# Designing a nanobody against an AHH domain-containing protein

Target, an AHH domain-containing protein: MAKVESKSGGKPLQKHHYATNKSKTYTHQLENVTKKYGLELDDTWNKELLPHQGRHPNAYHEYVLDRINEYDAIARGNKEIFLELFEGLKSEVRENPDMLYKEYWLKKK

Starting nanobody, numbered sequentially along its chain: QLQLVESGGGLVQAGGSMRLSCAASRNIDLYVVGWHRQAPGKQRELVAKIIDDSTKYADSVKGRFTISRDNTKNTVYLQMNSLKVEDTAVYYCAARGVLGIDPYWGQGTQVTVSS

Predicted complex (target, then binder):
Amino acid sequence: MAKVESKSGGKPLQKHHYATNKSKTYTHQLENVTKKYGLELDDTWNKELLPHQGRHPNAYHEYVLDRINEYDAIARGNKEIFLELFEGLKSEVRENPDMLYKEYWLKKK
Amino acid sequence: QLQLVESGGGLVQAGGSMRLSCAASRNIDLYVVGWHRQAPGKQRELVAKIIDDSTKYADSVKGRFTISRDNTKNTVYLQMNSLKVEDTAVYYCAARGVLGIDPYWGQGTQVTVSS
């Protein structure tokens, strides 16, 4: 799973939980949806090594929660469909890692 | 190319009701369709959105506004009841594919609530 560490923009490759498992505010709300599909937040579907560091803003967690609720509306309990949709969110974050940081959300219209 | 045409805006007295319509040029079943509004001097904000049968509302409109859709007409509605002067804004329809990032926008319709 983990690969050779690379230097990207001065940030280390570190494990990222796309849907946070370390927030008093968001984690239980995320789990209310993901447990319907038999998914645990600490499992490989939700994790990836990314160049990032530090805590991520509430706006990011809100965005992830909002997207997960949309995916749940479409998937209607079908795990394969939910995971396919979730791969779209992962791709969005990989292609736009700035969304992990506050400055991105302050500029967003 | 998806086109959205809003209608139903205008002038209404506080406490009154109004229904906005957003007609889509094609099927929108797998789109997240929403109403946003922008009051003078303020940022555009989400008012309500719908995907399939699932809805979400801004806190400021819960219990007063209802978003719904008519699958046979490719149209999404915003029923606005108990209108307040603070609801005065340009209302925009937006539609985004569930996997998409950038929505398609309508041209906007003015809603003015007089006291």

All structures and binding effects described here are predicted by computation, not measured in a laboratory.

## Round 1

What does L to I at position 99, in the binder's CDR3 loop, do to the starting design?

Predicted binding is much weaker. L99 rests against target L85, whereas the variant has no reliable placement. Isoleucine branches closer to the backbone, which may fit poorly here.

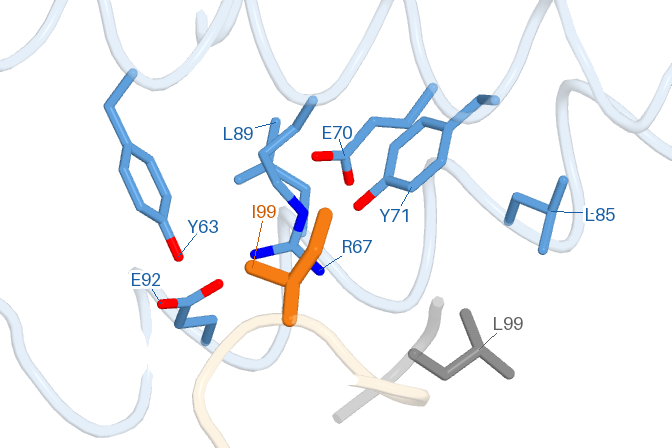
L to I at position 99, overlaid on the earlier pose, with the old side chain gray, the new one orange and target residues, including Y71 and L85, blue. Here and below, any dashes link polar atoms that lie close in one sampled model; some don't hold up in repeat predictions, and the text doesn't count them.

## Round 2

How does R to A at position 96, also in CDR3, fare?

Computed binding drops sharply. R96 forms a salt bridge with target E70, despite lying near the target's positive R67. Alanine cannot make that bridge, which may be why no convincing complex emerges.

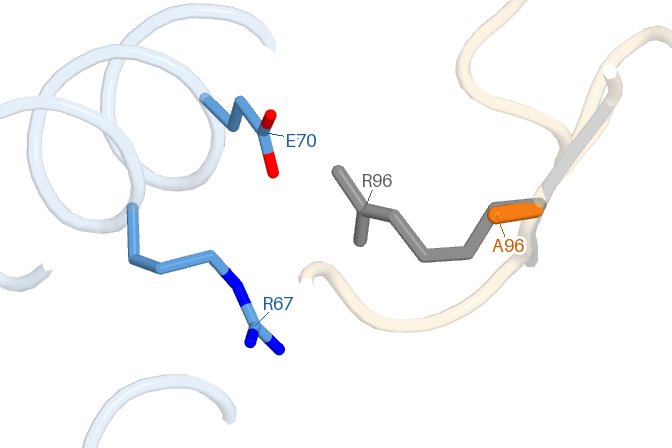
R to A at position 96, overlaid on the earlier pose beside target R67 and E70.

## Round 3

What follows from P to D at position 103 in CDR3?

Predicted affinity is far lower. P103 has no lasting contact with the target and the variant's placement is uncertain, so contacts do not explain this. Proline's rigidity may help shape the loop.

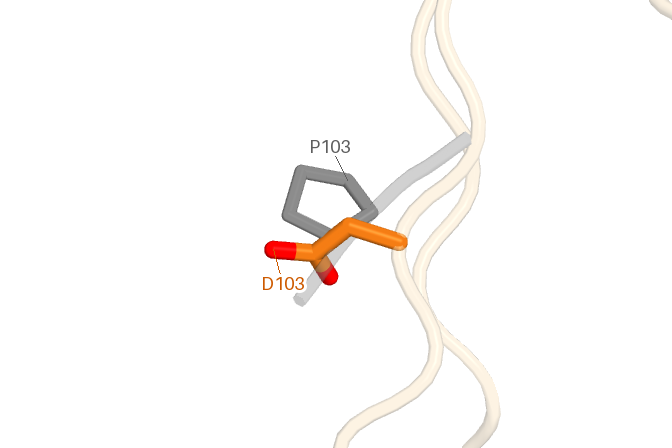
P to D at position 103, overlaid on the earlier pose, with no target residue nearby.

## Round 4

What happens with L to N at position 99?

Predicted binding is stronger, and the substitution is kept. Where leucine leans on target L85, asparagine hydrogen-bonds to that residue's backbone and to target R67 and Y71, while packing against Y71 and G88. Its amide seems to satisfy polar groups that a hydrocarbon cannot.

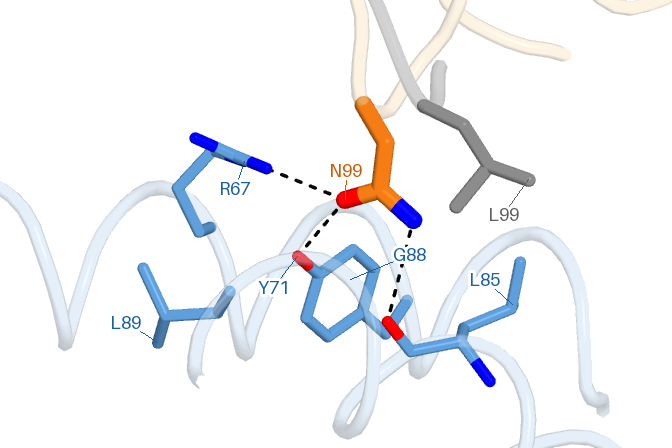
L to N at position 99, among target R67, Y71, L85 and G88.

## Round 5

With N99 in place, what is the effect of R to K at position 96?

Computed binding falls steeply. Lysine keeps the positive charge but loses the salt bridge to target E70 and finds no stable partner. Arginine's longer reach and broad guanidinium group probably matter.

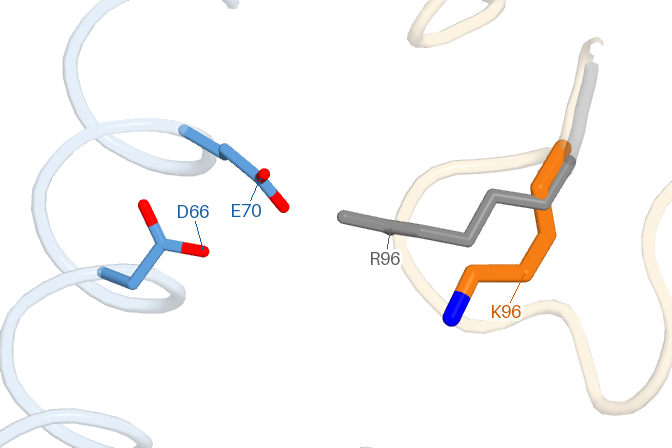
R to K at position 96, near target D66 and E70.

## Round 6

How does the design respond to I to E at position 51 in CDR2?

Predicted affinity is much lower. I51 lies against target E70 and I74, while the variant cannot be placed with confidence. A negative charge likely suits neither the acidic neighbor nor the hydrophobic one.

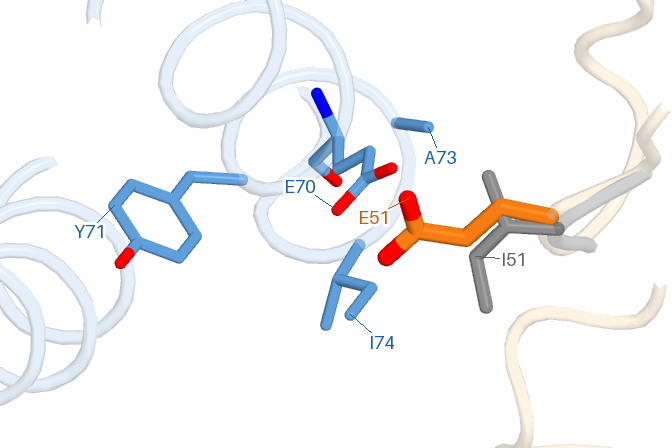
I to E at position 51, overlaid on the earlier pose beside target E70 and I74.

## Round 7

What comes of D to E at position 52 in CDR2?

Computed binding goes up, and E52 joins N99 in the best design so far. Glutamate preserves the salt bridge to target R76 and adds packing against target A73 and I74, plausibly through its extra methylene group.

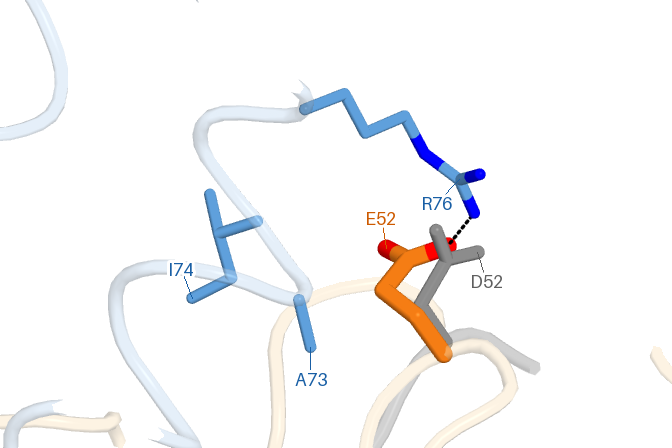
D to E at position 52, with target A73, I74 and R76.

## Round 8

What does V to R at position 32, in CDR1, bring?

Predicted binding becomes far weaker. V32 sits against target E70, and with arginine no dependable binding arrangement appears. Although the charges are complementary, there may be too little room for so long a side chain.

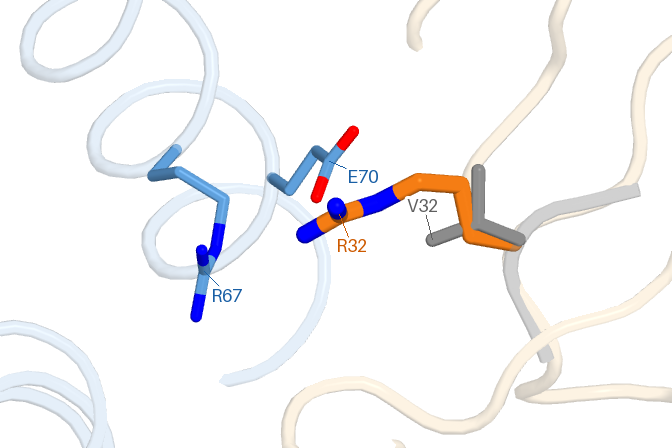
V to R at position 32, overlaid on the earlier pose near target R67 and E70.

## Round 9

How does S to Y at position 54, in CDR2, turn out?

Predicted affinity is higher, so Y54 is carried forward. Serine only grazes target A73, whereas tyrosine hydrogen-bonds to target D66 and lies against N69 and E70. Binder K56 also gains a salt bridge to target E62. These gains apparently outweigh binder E52 losing its packing with target I74 and binder D53 losing its bridge to target R76.

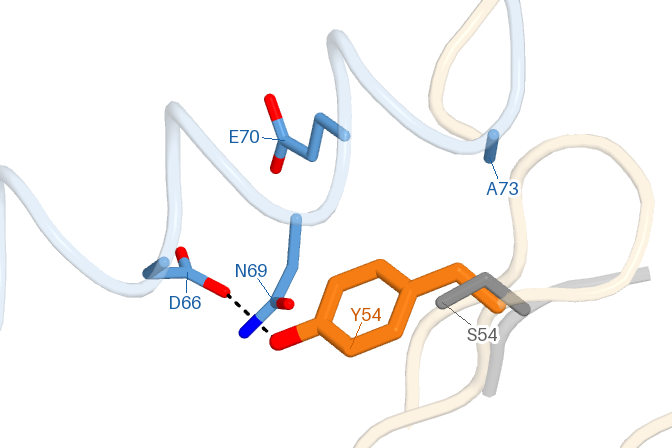
S to Y at position 54, with target D66, N69, E70 and A73.

## Round 10

In the design carrying E52, Y54 and N99, what does N to R at position 99 do?

Computed binding goes down. Arginine bridges to target E84 and touches L85, but asparagine's hydrogen bonds disappear, as does the backbone bond from binder V98 to target R67. New packing of binder L30 and I101 against target I74 and E92, respectively, seems insufficient to compensate.

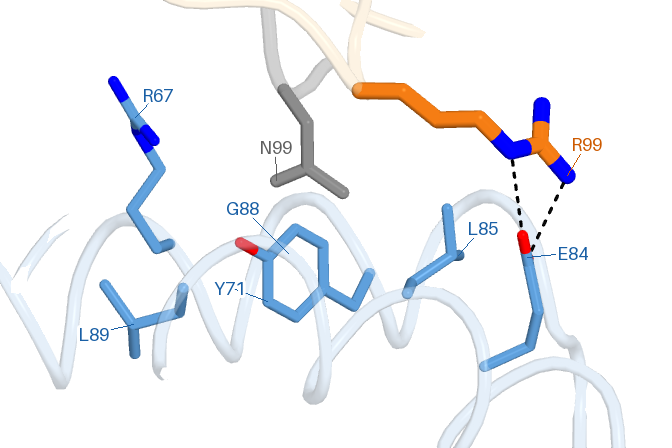
N to R at position 99, among target R67, Y71, E84 and L85.

## Round 11

What is the result of K to R at position 49 in CDR2?

Predicted binding is weaker. Either residue forms salt bridges with target D66 and E70, so the contacts leave the difference unexplained.

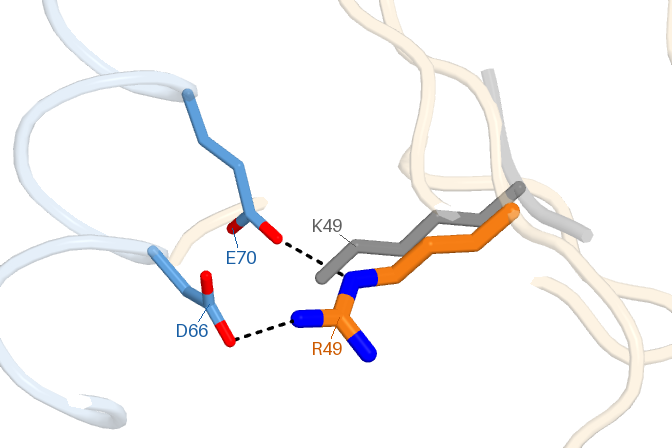
K to R at position 49, beside target D66 and E70.

## Round 12

How does V to I at position 98, in CDR3, compare with the best design so far?

Predicted affinity is about the same, and valine stays. Isoleucine still packs against target Y71 and I74 and also reaches E70, but the backbone hydrogen bond to target R67 is lost. The changes may cancel.

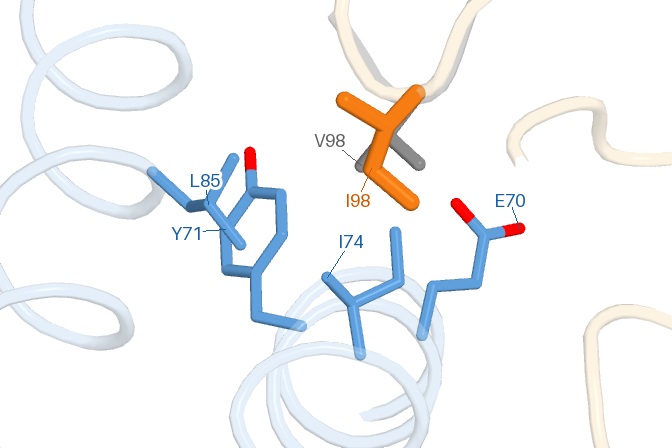
V to I at position 98, with target E70, Y71 and I74.

## Round 13

What happens with Y to H at position 54?

The substitution lowers predicted affinity. Histidine keeps contact with target N69 but lacks tyrosine's hydrogen bond to D66 and its packing against E70. The smaller ring probably cannot span this stretch of helix.

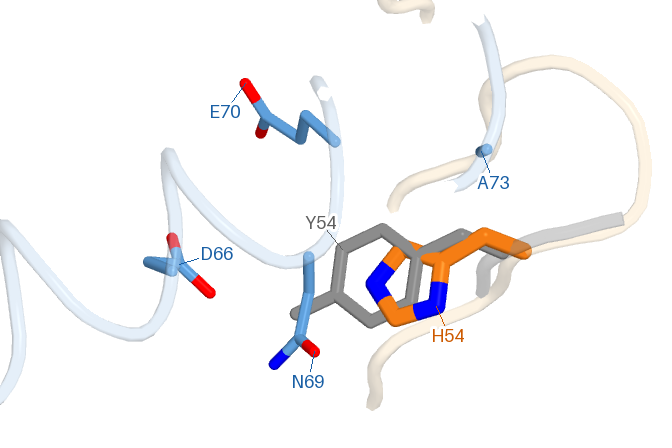
Y to H at position 54, near target D66, N69 and E70.

## Round 14

Where does I to H at position 51 lead?

Computed binding goes down a long way. Histidine touches target I74 but no longer E70, and binder K56 loses its salt bridge to target D66. Together with round 6, this suggests that the position needs a nonpolar side chain.

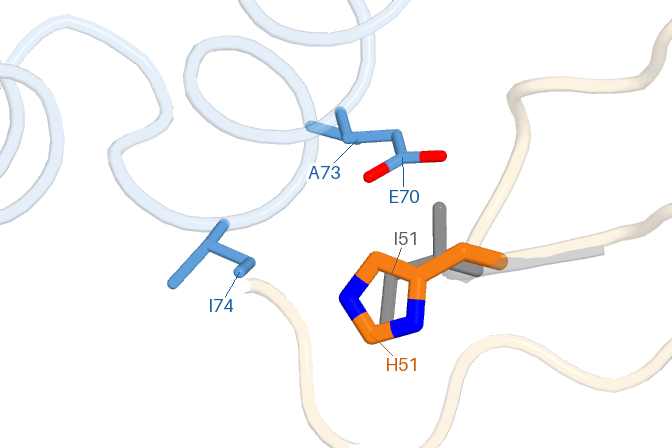
I to H at position 51, beside target E70, A73 and I74.

## Round 15

What follows from E to L at position 52?

Predicted binding is essentially unchanged, and E52 is retained. Leucine gives up the salt bridge to target R76 but packs against I74 as well as A73. Hydrophobic contact appears able to stand in for the charge pair.

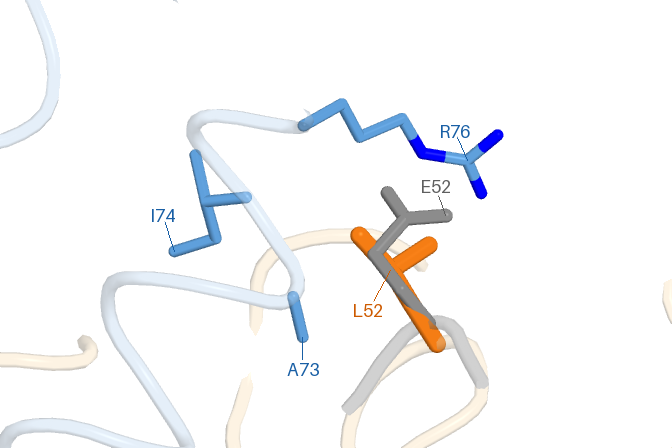
E to L at position 52, with target A73, I74 and R76.

## Round 16

How does R to N at position 96 fare?

Predicted affinity is lower. Asparagine makes no persistent target contact, so the bridge to target E70 goes, and binder V98 loses its backbone hydrogen bond to target R67. Like alanine and lysine, it seems to lack arginine's combination of reach and charge.

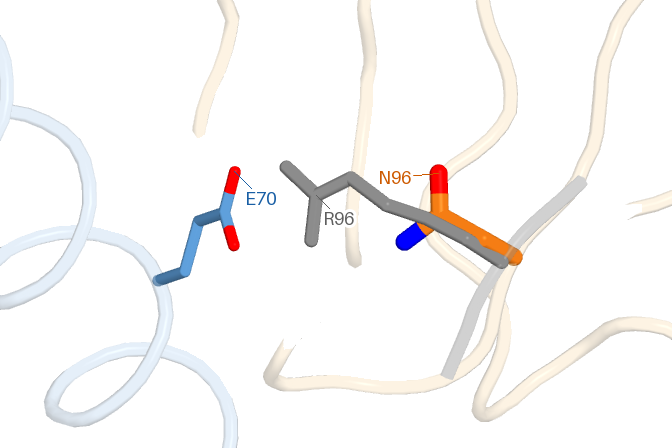
R to N at position 96, near target E70.

## Round 17

What does V to P at position 98 do?

Computed binding holds roughly level, and valine remains. Proline keeps contact with target I74 and trades Y71 for L85, while the backbone bond to target R67 is lost. As with isoleucine, different packing may make up for that bond.

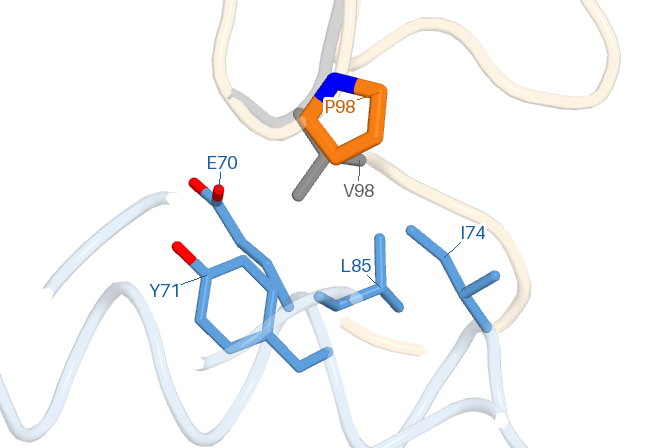
V to P at position 98, among target Y71, I74 and L85.

## The best design and what the target wants

The best design comes from round 9 and combines D to E at position 52, S to Y at position 54 and L to N at position 99. Its predicted binding is far stronger than the starting design's, and its interface is modelled with confidence.

Final sequence: QLQLVESGGGLVQAGGSMRLSCAASRNIDLYVVGWHRQAPGKQRELVAKIIEDYTKYADSVKGRFTISRDNTKNTVYLQMNSLKVEDTAVYYCAARGVNGIDPYWGQGTQVTVSS

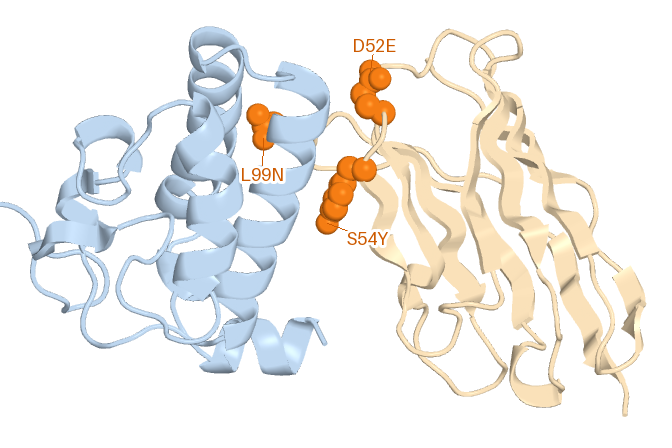
The whole final complex, with the target pale blue, the binder pale orange and the substituted side chains as orange spheres.

The predictions favor a binder that meets the target's acidic helical face with well-placed positive charges: K49 for target D66 and E70, K56 for target E62 and D66, and R96 for target E70. They also favor compact nonpolar side chains at binder positions 32 and 51, a tyrosine at 54 that both packs and hydrogen-bonds, and an asparagine at 99 that bonds to target R67, Y71 and the L85 backbone.

Binder positions 52 and 98 are more tolerant. Glutamate and leucine give similar predicted affinity at 52, as do valine, isoleucine and proline at 98.

The predictions argue against treating lysine and arginine as interchangeable at 49 or 96, shortening the side chain at 96, putting polar residues at 51, and placing arginine at 32. They likewise disfavor histidine at 54, isoleucine or arginine at 99, and aspartate in place of binder P103, even though that proline makes no lasting contact with the target.